# Reading the interface between a minibinder and a deaminase

The target is a CMP/dCMP-type deaminase domain-containing protein, with this sequence: MDKRISKDEYYLSIAAAVARRSTCLRRQYGAVIIKNDEIISTGYNGAARGEPNCCDTGECWREANNIPHGEQYEKCVAVHAEQNAIISAARHEMLGSVLYLAGFDSNGELAAPAPCVICSRLIKNAGIAEVVSRGANGEPVRTQYNRYD

The starting design is an 80-residue minibinder: WHFSFADRLDYYYERMNDLLKAIEKDWKYYDEFIDLTDEFKAFLIYSENGVYSDRQRDNLIELYEMVKEDVKEEFERLKQ

Co-folded model of the target and the binder:
């Protein structure tokens, strides 16, 4: 066995593969929830299954509703990958789990995603203990969400 | 003019996220955030959707209700 990737690299690679199913042209994100070395659920960002997305229609809901442009264009993702993974798992299965988050930017290069404020609260309330994502240099970065104080 | 269910989900998500960030700096946005979460719940219950199963929708409602209650508890602690 010449070389074996770490578990963090392994699960981040799976999250990146999940991200490739995203229907969003600007940002592709994938989330994978792991507990006891098993995949509990996955989720990617994108438009509704079977419905046109903004990439298909050329119409953007945010523009029509006076949502500030320049600051939210990089956030042009329908439903966040984290949220999709969380709602697809049983609540008790997520207690003490780890969420791996990975993605690509509009140029197809690795992004350094982090949960937004509302996803952070969803993650904490789901009982997920940690989120692992990539930092600016591609290194795994861990963030604690557990309730142990 | 007609927005898809997914486009409306994205609107609520981004709006709630912006208001939640704003509350961290100034609690004057509290009532607006609470009202928006109630609007989102009604949207999930009453809109036709082709995105979520009933279970996924119910989970989403529950999770956002927990966020709403957390914010209410934080606000009430500030009054003491």
């Amino acid at each position: 066995m010449d070389k074996r990737i770490s578990k963090d690299e392994y699960y981040l690679s799976i999250a990146a593969a999940v991200a490739r199913r995203s229907t969003c042209l600007r940002r592709q994100y994938g989330a994978v929830i792991i507990k006891n070395d098993e995949i509990i659920s996955t989720g990617y960002n994108g438009a509704a299954r079977g419905e046109p997305n903004c990439c298909d229609t050329g119409e953007c809901w945010r523009e029509a509703n006076n949502i500030p442009h320049g600051e939210q264009y990089e956030k042009c993702v329908a439903v966040h990958a984290e949220q999709n993974a969380i709602i697809s798992a049983a609540r008790h299965e997520m207690l003490g789990s780890v969420l791996y988050l990975a993605g690509f930017d509009s140029n197809g290069e690795l992004a350094a995603p982090a949960p937004c404020v509302i996803c952070s609260r969803l993650i904490k309330n789901a009982g997920i203990a940690e989120v692992v994502s990539r930092g600016a240099n591609g290194e795994p970065v861990r963030t604690q969400y557990n309730r142990y104080d | 003019w007609h927005f898809s269910f997914a486009d409306r989900l994205d609107y609520y998500y981004e709006r709630m996220n912006d208001l939640l960030k704003a509350i961290e700096k100034d609690w004057k946005y509290y009532d607006e955030f609470i009202d928006l979460t109630d609007e989102f719940k009604a949207f999930l219950i009453y809109s036709e959707n082709g995105v979520y199963s009933d279970r996924q929708r119910d989970n989403l409602i529950e999770l956002y209700e927990m966020v709403k209650e957390d914010v209410k508890e934080e606000f009430e602690r500030l009054k003491q």

The site on the target includes a helical stretch from His80 to Met94, another around Val117 to Ala126, a patch near Trp61, and neighboring loops. The binder faces it mainly with its first and third helices. All structures and binding changes described here are computed predictions rather than experimental observations.

Each candidate is made from the reference, the best design so far, and compared with it. Edits are always to the binder.

## 1. Leucine 63 to phenylalanine

What does an aromatic ring do at this position in the third helix?

It is expected to enhance affinity, and the candidate becomes the reference. Leu63 only grazes the target's Ile86, Ile87, Arg91 and Leu122, whereas Phe63 packs against target residues Ile86, Arg91, Met94, Leu122, Asn125 and Ala126. The ring probably fills a largely hydrophobic hollow that leucine leaves partly empty. Elsewhere, the binder's Arg55 gains a hydrogen bond to the backbone of target Ser88, while contacts with target Ala47 and Ala48 lapse.

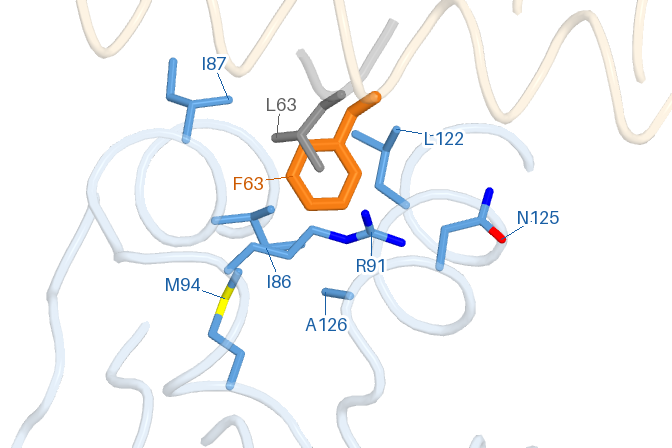
Leucine 63 to phenylalanine, with the old side chain in gray, the new one in orange, and target residues including Ile86, Met94 and Leu122 in blue. In every panel, a dashed line is a polar contact in that particular model; the text follows the consensus of the predictions, so the two can differ.

## 2. Tyrosine 64 to leucine

How does the next position respond to an aliphatic side chain?

The modelled interaction gets weaker, so the edit is dropped. Tyr64 hydrogen-bonds to the target's Gln83 and packs against it and target Ile118 and Leu122. Leu64 makes no lasting contact, presumably because it lacks both the reach and the hydroxyl. The binder's Tyr13 takes up a hydrogen bond to Gln83 but loses target Cys116, and the exchange apparently falls short.

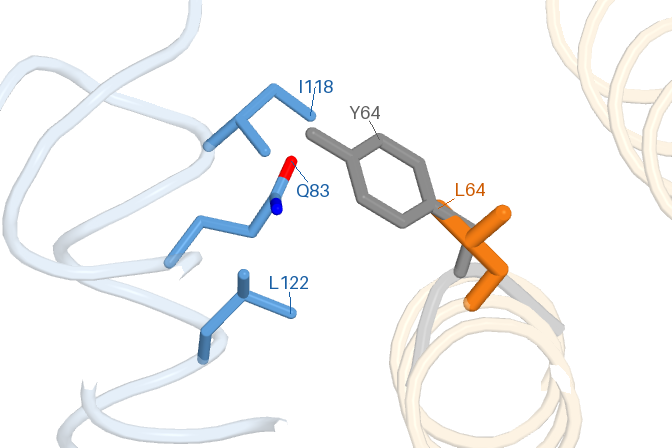
Tyrosine 64 to leucine, beside target Gln83, Ile118 and Leu122.

## 3. Asparagine 17 to tryptophan

What follows from placing a large ring here in the first helix?

The candidate ranks lower and is set aside. Asn17 packs on the target's Cys116 and Ile118 and hydrogen-bonds to the Ile118 backbone. Trp17 keeps the packing and adds target Lys75 and Val117, but loses the hydrogen bond. The binder's Glu14 also gains a salt bridge with Lys75. Broader contact brings no benefit, perhaps because the bulky indole sits awkwardly so near the target backbone.

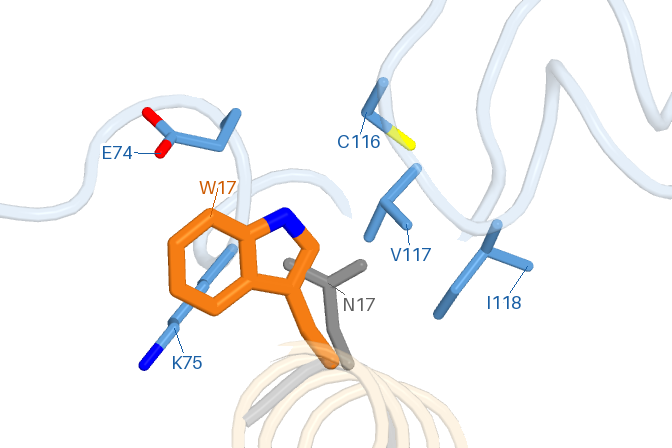
Asparagine 17 to tryptophan near target Lys75, Cys116, Val117 and Ile118, with the old binder laid onto the new pose.

## 4. Aspartate 10 to glutamate

Does the length of this acidic side chain in the first helix matter?

Predicted affinity is essentially unchanged, and the reference stays. Asp10 packs on the target's Ala78 and hydrogen-bonds to its backbone, while the longer Glu10 merely brushes target Cys76 and Val77. The binder's Ala6 regains contact with target Ala47, which may offset the loss.

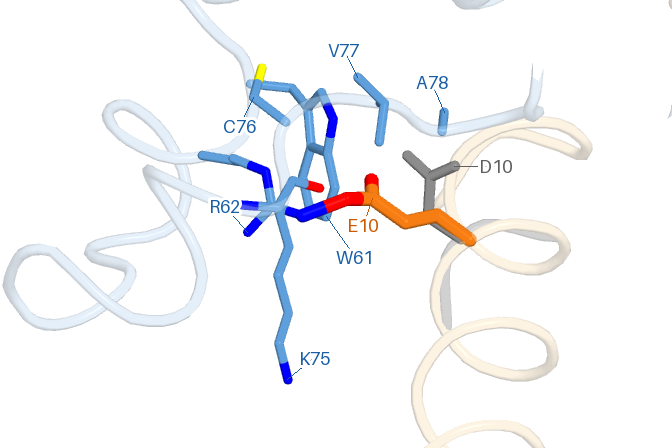
Aspartate 10 to glutamate near target Cys76, Val77 and Ala78, with the old binder laid onto the new pose.

## 5. Arginine 55 to methionine and methionine 66 to isoleucine

How do these edits to the third helix fare together?

The pair ranks level with the reference and is not kept. Met55 packs on the target's Ser88 where Arg55 hydrogen-bonded to its backbone. Ile66 retains target Asn125 but gives up methionine's contact with target Arg91. The binder's Glu62 also loses its salt bridge to Arg91, while binder Asn59 gains a hydrogen bond to the backbone of target Ala89. These changes may cancel, or each may matter little.

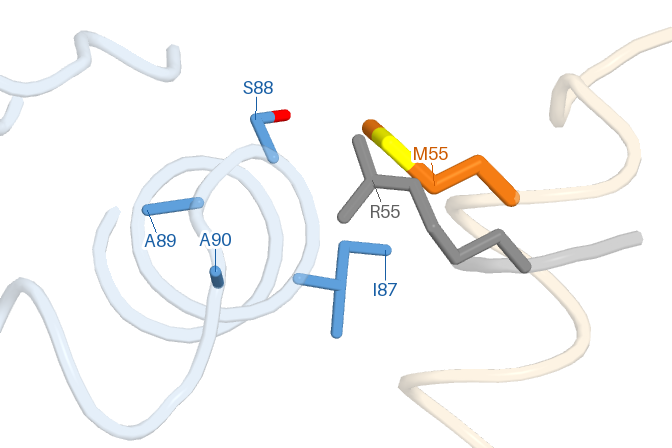
Arginine 55 to methionine, beside target Ile87, Ser88, Ala89 and Ala90.

## 6. Valine 67 to lysine

What happens when this position in the third helix carries a positive charge?

The edit is strongly disfavored by the calculation and is discarded. Val67 packs on the target's Arg121. With lysine, the model cannot place the binder reliably, so there are no new contacts to interpret. A plausible cause is that a long, positive side chain is forced close to the arginine, where a compact nonpolar one fits comfortably.

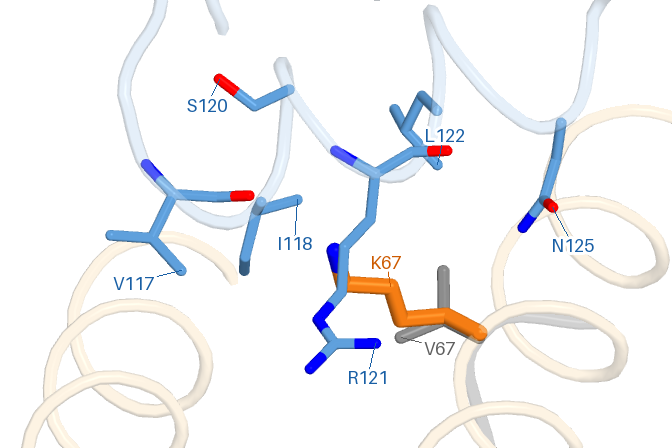
Valine 67 to lysine near target Arg121, Leu122 and Asn125, with the variant laid onto the earlier design's pose.

## 7. Arginine 15 to glutamate

What is the effect of reversing this charge in the first helix?

The modelled interaction gets much weaker, and the reference stands. Neither Arg15 nor Glu15 touches the target consistently, yet the binder adopts a different pose. Direct contacts do not explain the result. The reversal might disturb the binder's own helix packing or its overall charge balance.

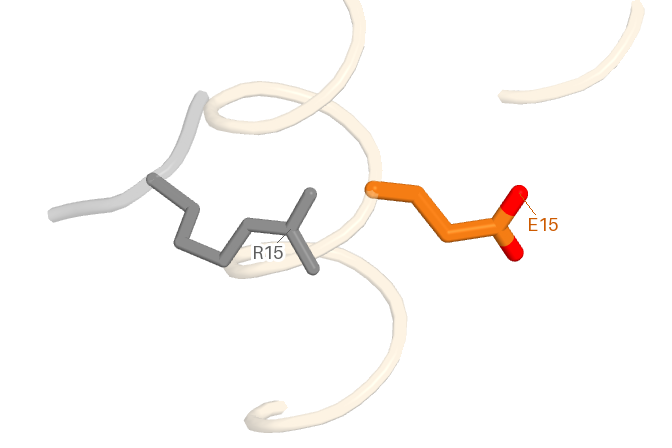
Arginine 15 to glutamate, with the old binder laid onto the new pose and no target residue close enough to be drawn.

## 8. Methionine 66 to glutamate

How does an acidic residue fare here in the third helix?

The calculation is indifferent, so methionine stays. Met66 packs on the target's Arg91 and Asn125, and Glu66 trades that packing for a salt bridge with Arg91. Charged groups must shed water to pair, which may leave the bridge worth no more than the packing it replaces.

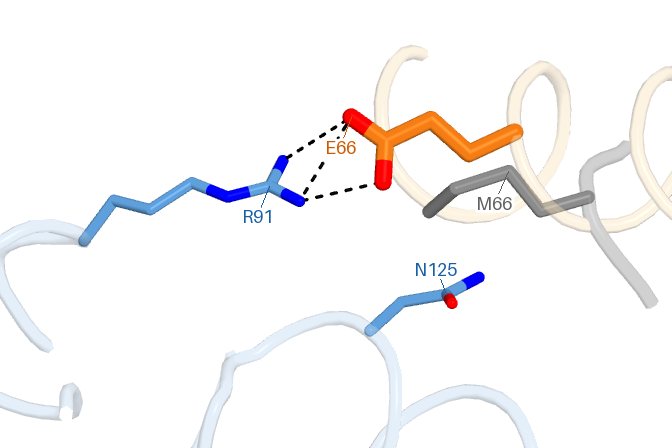
Methionine 66 to glutamate, beside target Arg91 and Asn125.

## 9. Asparagine 17 to histidine

What does a small, polar ring do at position 17?

The candidate ranks about the same and is not carried forward. His17 packs on the target's Cys116, Val117 and Ile118, without asparagine's hydrogen bond to the Ile118 backbone. Tryptophan also lacks that bond, so its loss alone is unlikely to explain why tryptophan ranks lower. Side-chain size is the likelier distinction.

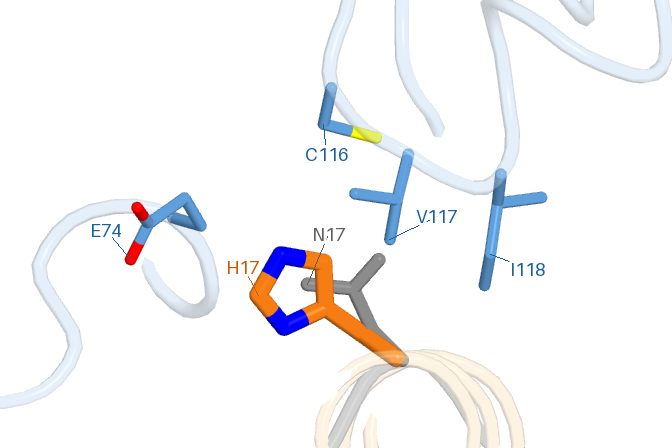
Asparagine 17 to histidine near target Cys116, Val117 and Ile118, with the old binder laid onto the new pose.

## 10. Glutamate 24 to arginine and arginine 55 to aspartate

What comes of reversing a charge in both the first and third helices?

The combination is expected to reduce affinity and is dropped. Position 24 only skims the target's Val117 with either side chain. Asp55 loses arginine's hydrogen bond to the backbone of target Ser88 and, unlike Met55 earlier, offers no packing in return. A new hydrogen bond from the backbone of binder Gly50 to target Glu51 does not rescue the candidate. Position 55 shows the clearer loss, but neither edit is tested alone.

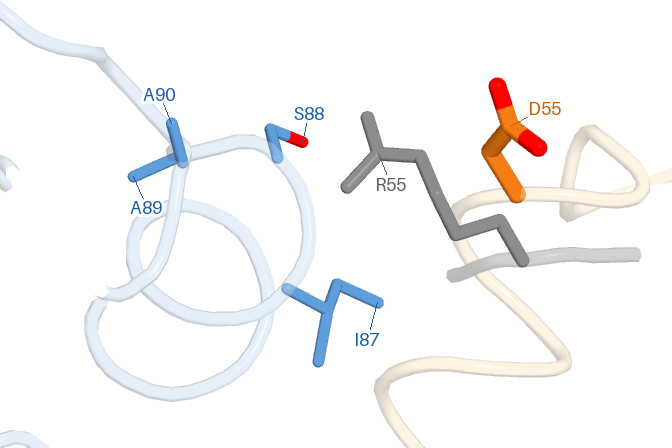
Arginine 55 to aspartate, beside target Ile87, Ser88, Ala89 and Ala90.

## 11. Glutamate 74 to histidine

Does it matter whether this position, late in the third helix, is acidic?

The modelled interaction gets weaker, so glutamate is retained. The binder's Glu74 forms a salt bridge with the target's Arg121, whereas the mostly uncharged His74 holds no contact with the target. Along with the response to Lys67, this suggests that the charge surrounding Arg121 matters.

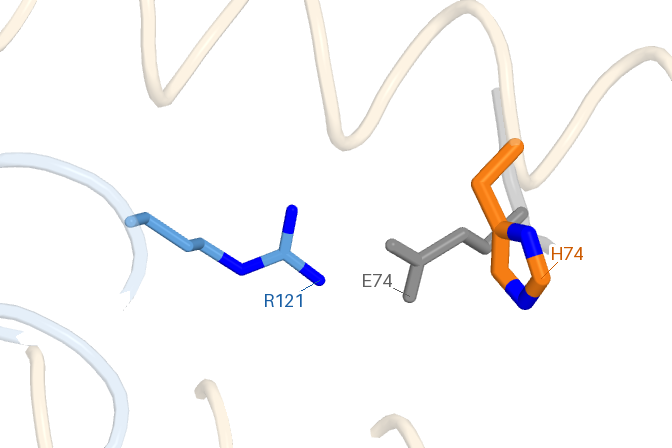
Glutamate 74 to histidine, beside target Arg121.

## 12. Phenylalanine 3 to tyrosine and leucine 20 to methionine

How do conservative edits in the opening loop and first helix play out?

Expected affinity hardly moves, and neither edit is adopted. Phe3 packs on the target's Cys60, Trp61 and Ala64. Tyr3 keeps only Trp61 among these, but hydrogen-bonds to target Asn65. Met20 lies against target Val117, Ile118 and Arg121 just as leucine does, as suits a flexible nonpolar side chain of similar size.

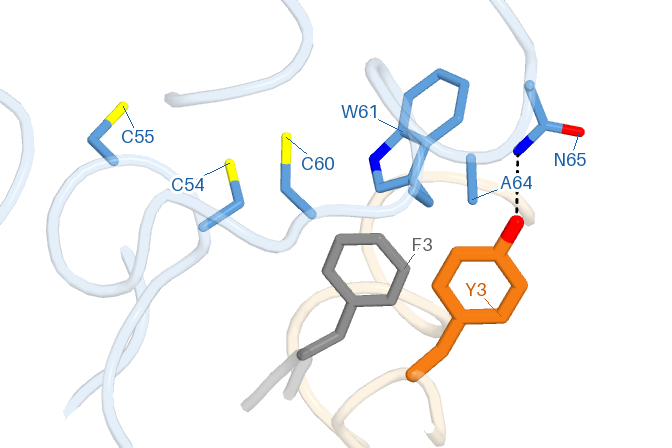
Phenylalanine 3 to tyrosine, near target Cys60, Trp61, Ala64 and Asn65.

## 13. Asparagine 59 to glutamine

What does lengthening this amide in the third helix do?

The modelled interaction is about as strong as before, leaving the reference in place. Asn59 packs on the target's Ile87 and hydrogen-bonds to its backbone. Gln59 does both and also bonds to the backbones of target Ile86 and Ala89. The added bonds may only repay the cost of holding a more flexible side chain still.

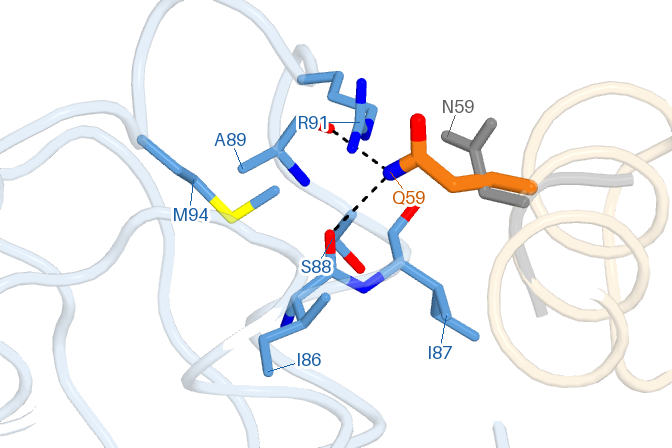
Asparagine 59 to glutamine, near target Ile86, Ile87 and Ala89.

## 14. Tyrosine 13 to valine and valine 67 to isoleucine

What results from shrinking a side chain in the first helix while enlarging one in the third?

The pair is favored by the calculation, and this candidate becomes the reference. Tyr13 hydrogen-bonds to the target's His80 and packs on it and target Cys116, Ile118 and Cys119. Val13 makes only glancing contact with target Ala78, Val79, His80 and Gln83. Ile67 keeps target Arg121 and extends to Leu122 beside it.

Elsewhere, binder Trp1 and Ala6 gain packing on target Ala64 and Ala47 respectively, while binder Phe63 loses target Met94. Isoleucine may improve the hydrophobic fit, and removing tyrosine may relieve crowding, but their contributions cannot be separated.

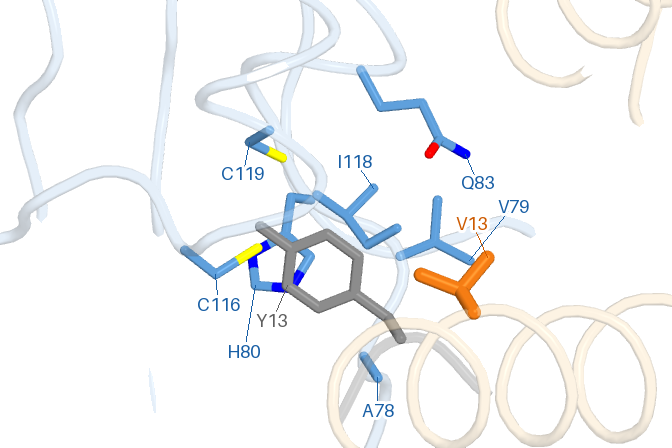
Tyrosine 13 to valine, near target His80, Gln83, Cys116 and Ile118.

## 15. Phenylalanine 3 to threonine and valine 51 to alanine

How does the binder respond to smaller side chains in its loops?

The candidate ranks alongside the reference, which is kept. Phe3 now packs on the target's Trp61 and Asn65, and Thr3 loses both. Ala51 maintains valine's contact with target Ala48 and adds target Glu51, while binder Phe63 recovers target Met94. The ring at position 3 seems dispensable, at least in this combination.

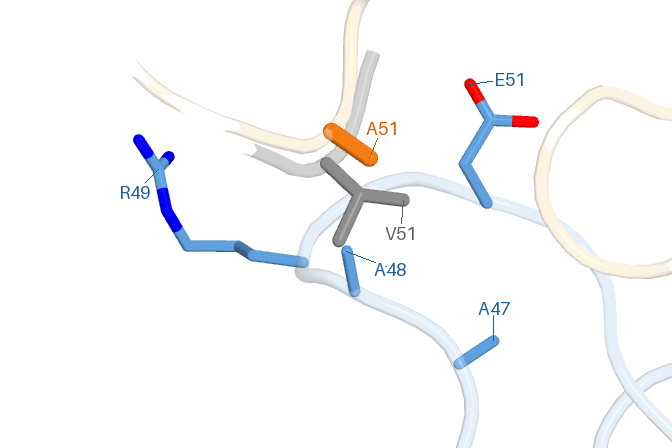
Valine 51 to alanine, near target Ala47, Ala48 and Glu51.

## 16. Leucine 9 to tyrosine and leucine 20 to tyrosine

What happens when both of these leucines in the first helix become aromatic?

The edits are expected to reduce affinity sharply and are not kept. Tyr9 exchanges leucine's packing on the target's Val79 for a hydrogen bond to target Gln83. Tyr20 retains target Val117 and Ile118 but loses Arg121, whose salt bridge shifts from binder Glu74 to binder Asp70. The binder's Met16 and Tyr52 gain packing on target Ile118 and Asn84 respectively. The rigid rings may push the helices out of their earlier fit, though either edit could be responsible.

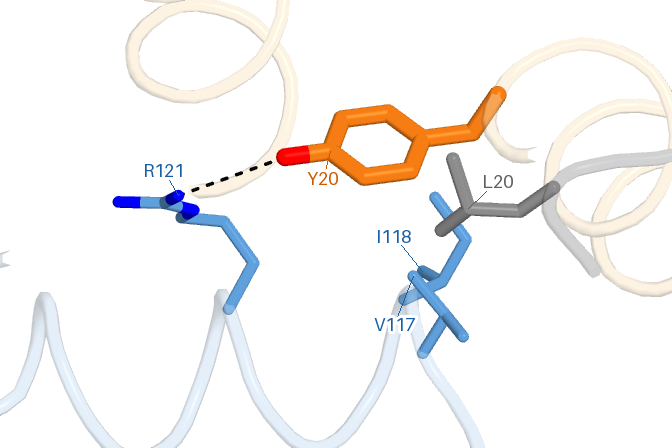
Leucine 20 to tyrosine, beside target Val117, Ile118 and Arg121.

## The resulting design

Candidate 14 is the best overall, carrying leucine 63 to phenylalanine, tyrosine 13 to valine and valine 67 to isoleucine. It ranks far higher than the starting design, and its interface is predicted with confidence.

Its sequence is: WHFSFADRLDYYVERMNDLLKAIEKDWKYYDEFIDLTDEFKAFLIYSENGVYSDRQRDNLIEFYEMIKEDVKEEFERLKQ

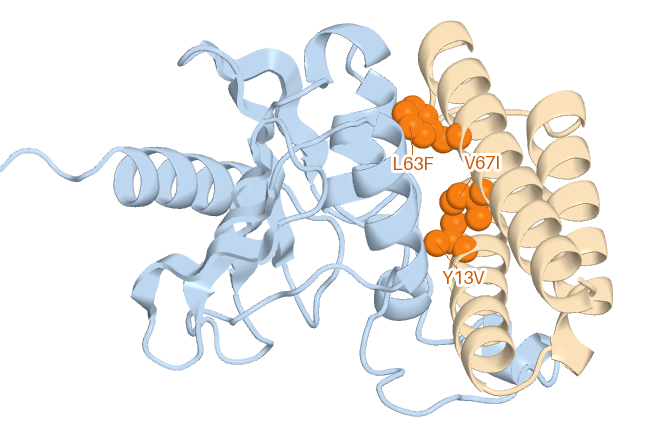
The whole final complex, with the target in pale blue, the binder in pale orange, and side chains that differ from the start as orange spheres.

## What this target wants from a binder

The predictions favor a well-filled hydrophobic center on the binder's third helix. Phe63 lies against target Ile86, Leu122 and Ala126, and binder Tyr64 supplies both a ring and a hydrogen bond to target Gln83. Around target Arg121, they favor a branched nonpolar residue at binder position 67 and an acid at 74.

On the first helix, the preferred pattern is a modest polar side chain at 17 and leucine or methionine at 20, facing target Val117 and Ile118. Valine at 13 is favored in combination with isoleucine at 67. Binder positions 3, 10, 51, 59 and 66 appear tolerant of the replacements tried, and extra hydrogen bonds or salt bridges there bring no predicted gain.

The calculations argue against lysine at 67, leucine at 64, histidine at 74 and tryptophan at 17, as well as paired tyrosines at 9 and 20 and paired charge reversals at 24 and 55. They also strongly disfavor glutamate at 15, so even a binder residue with no target contact deserves caution.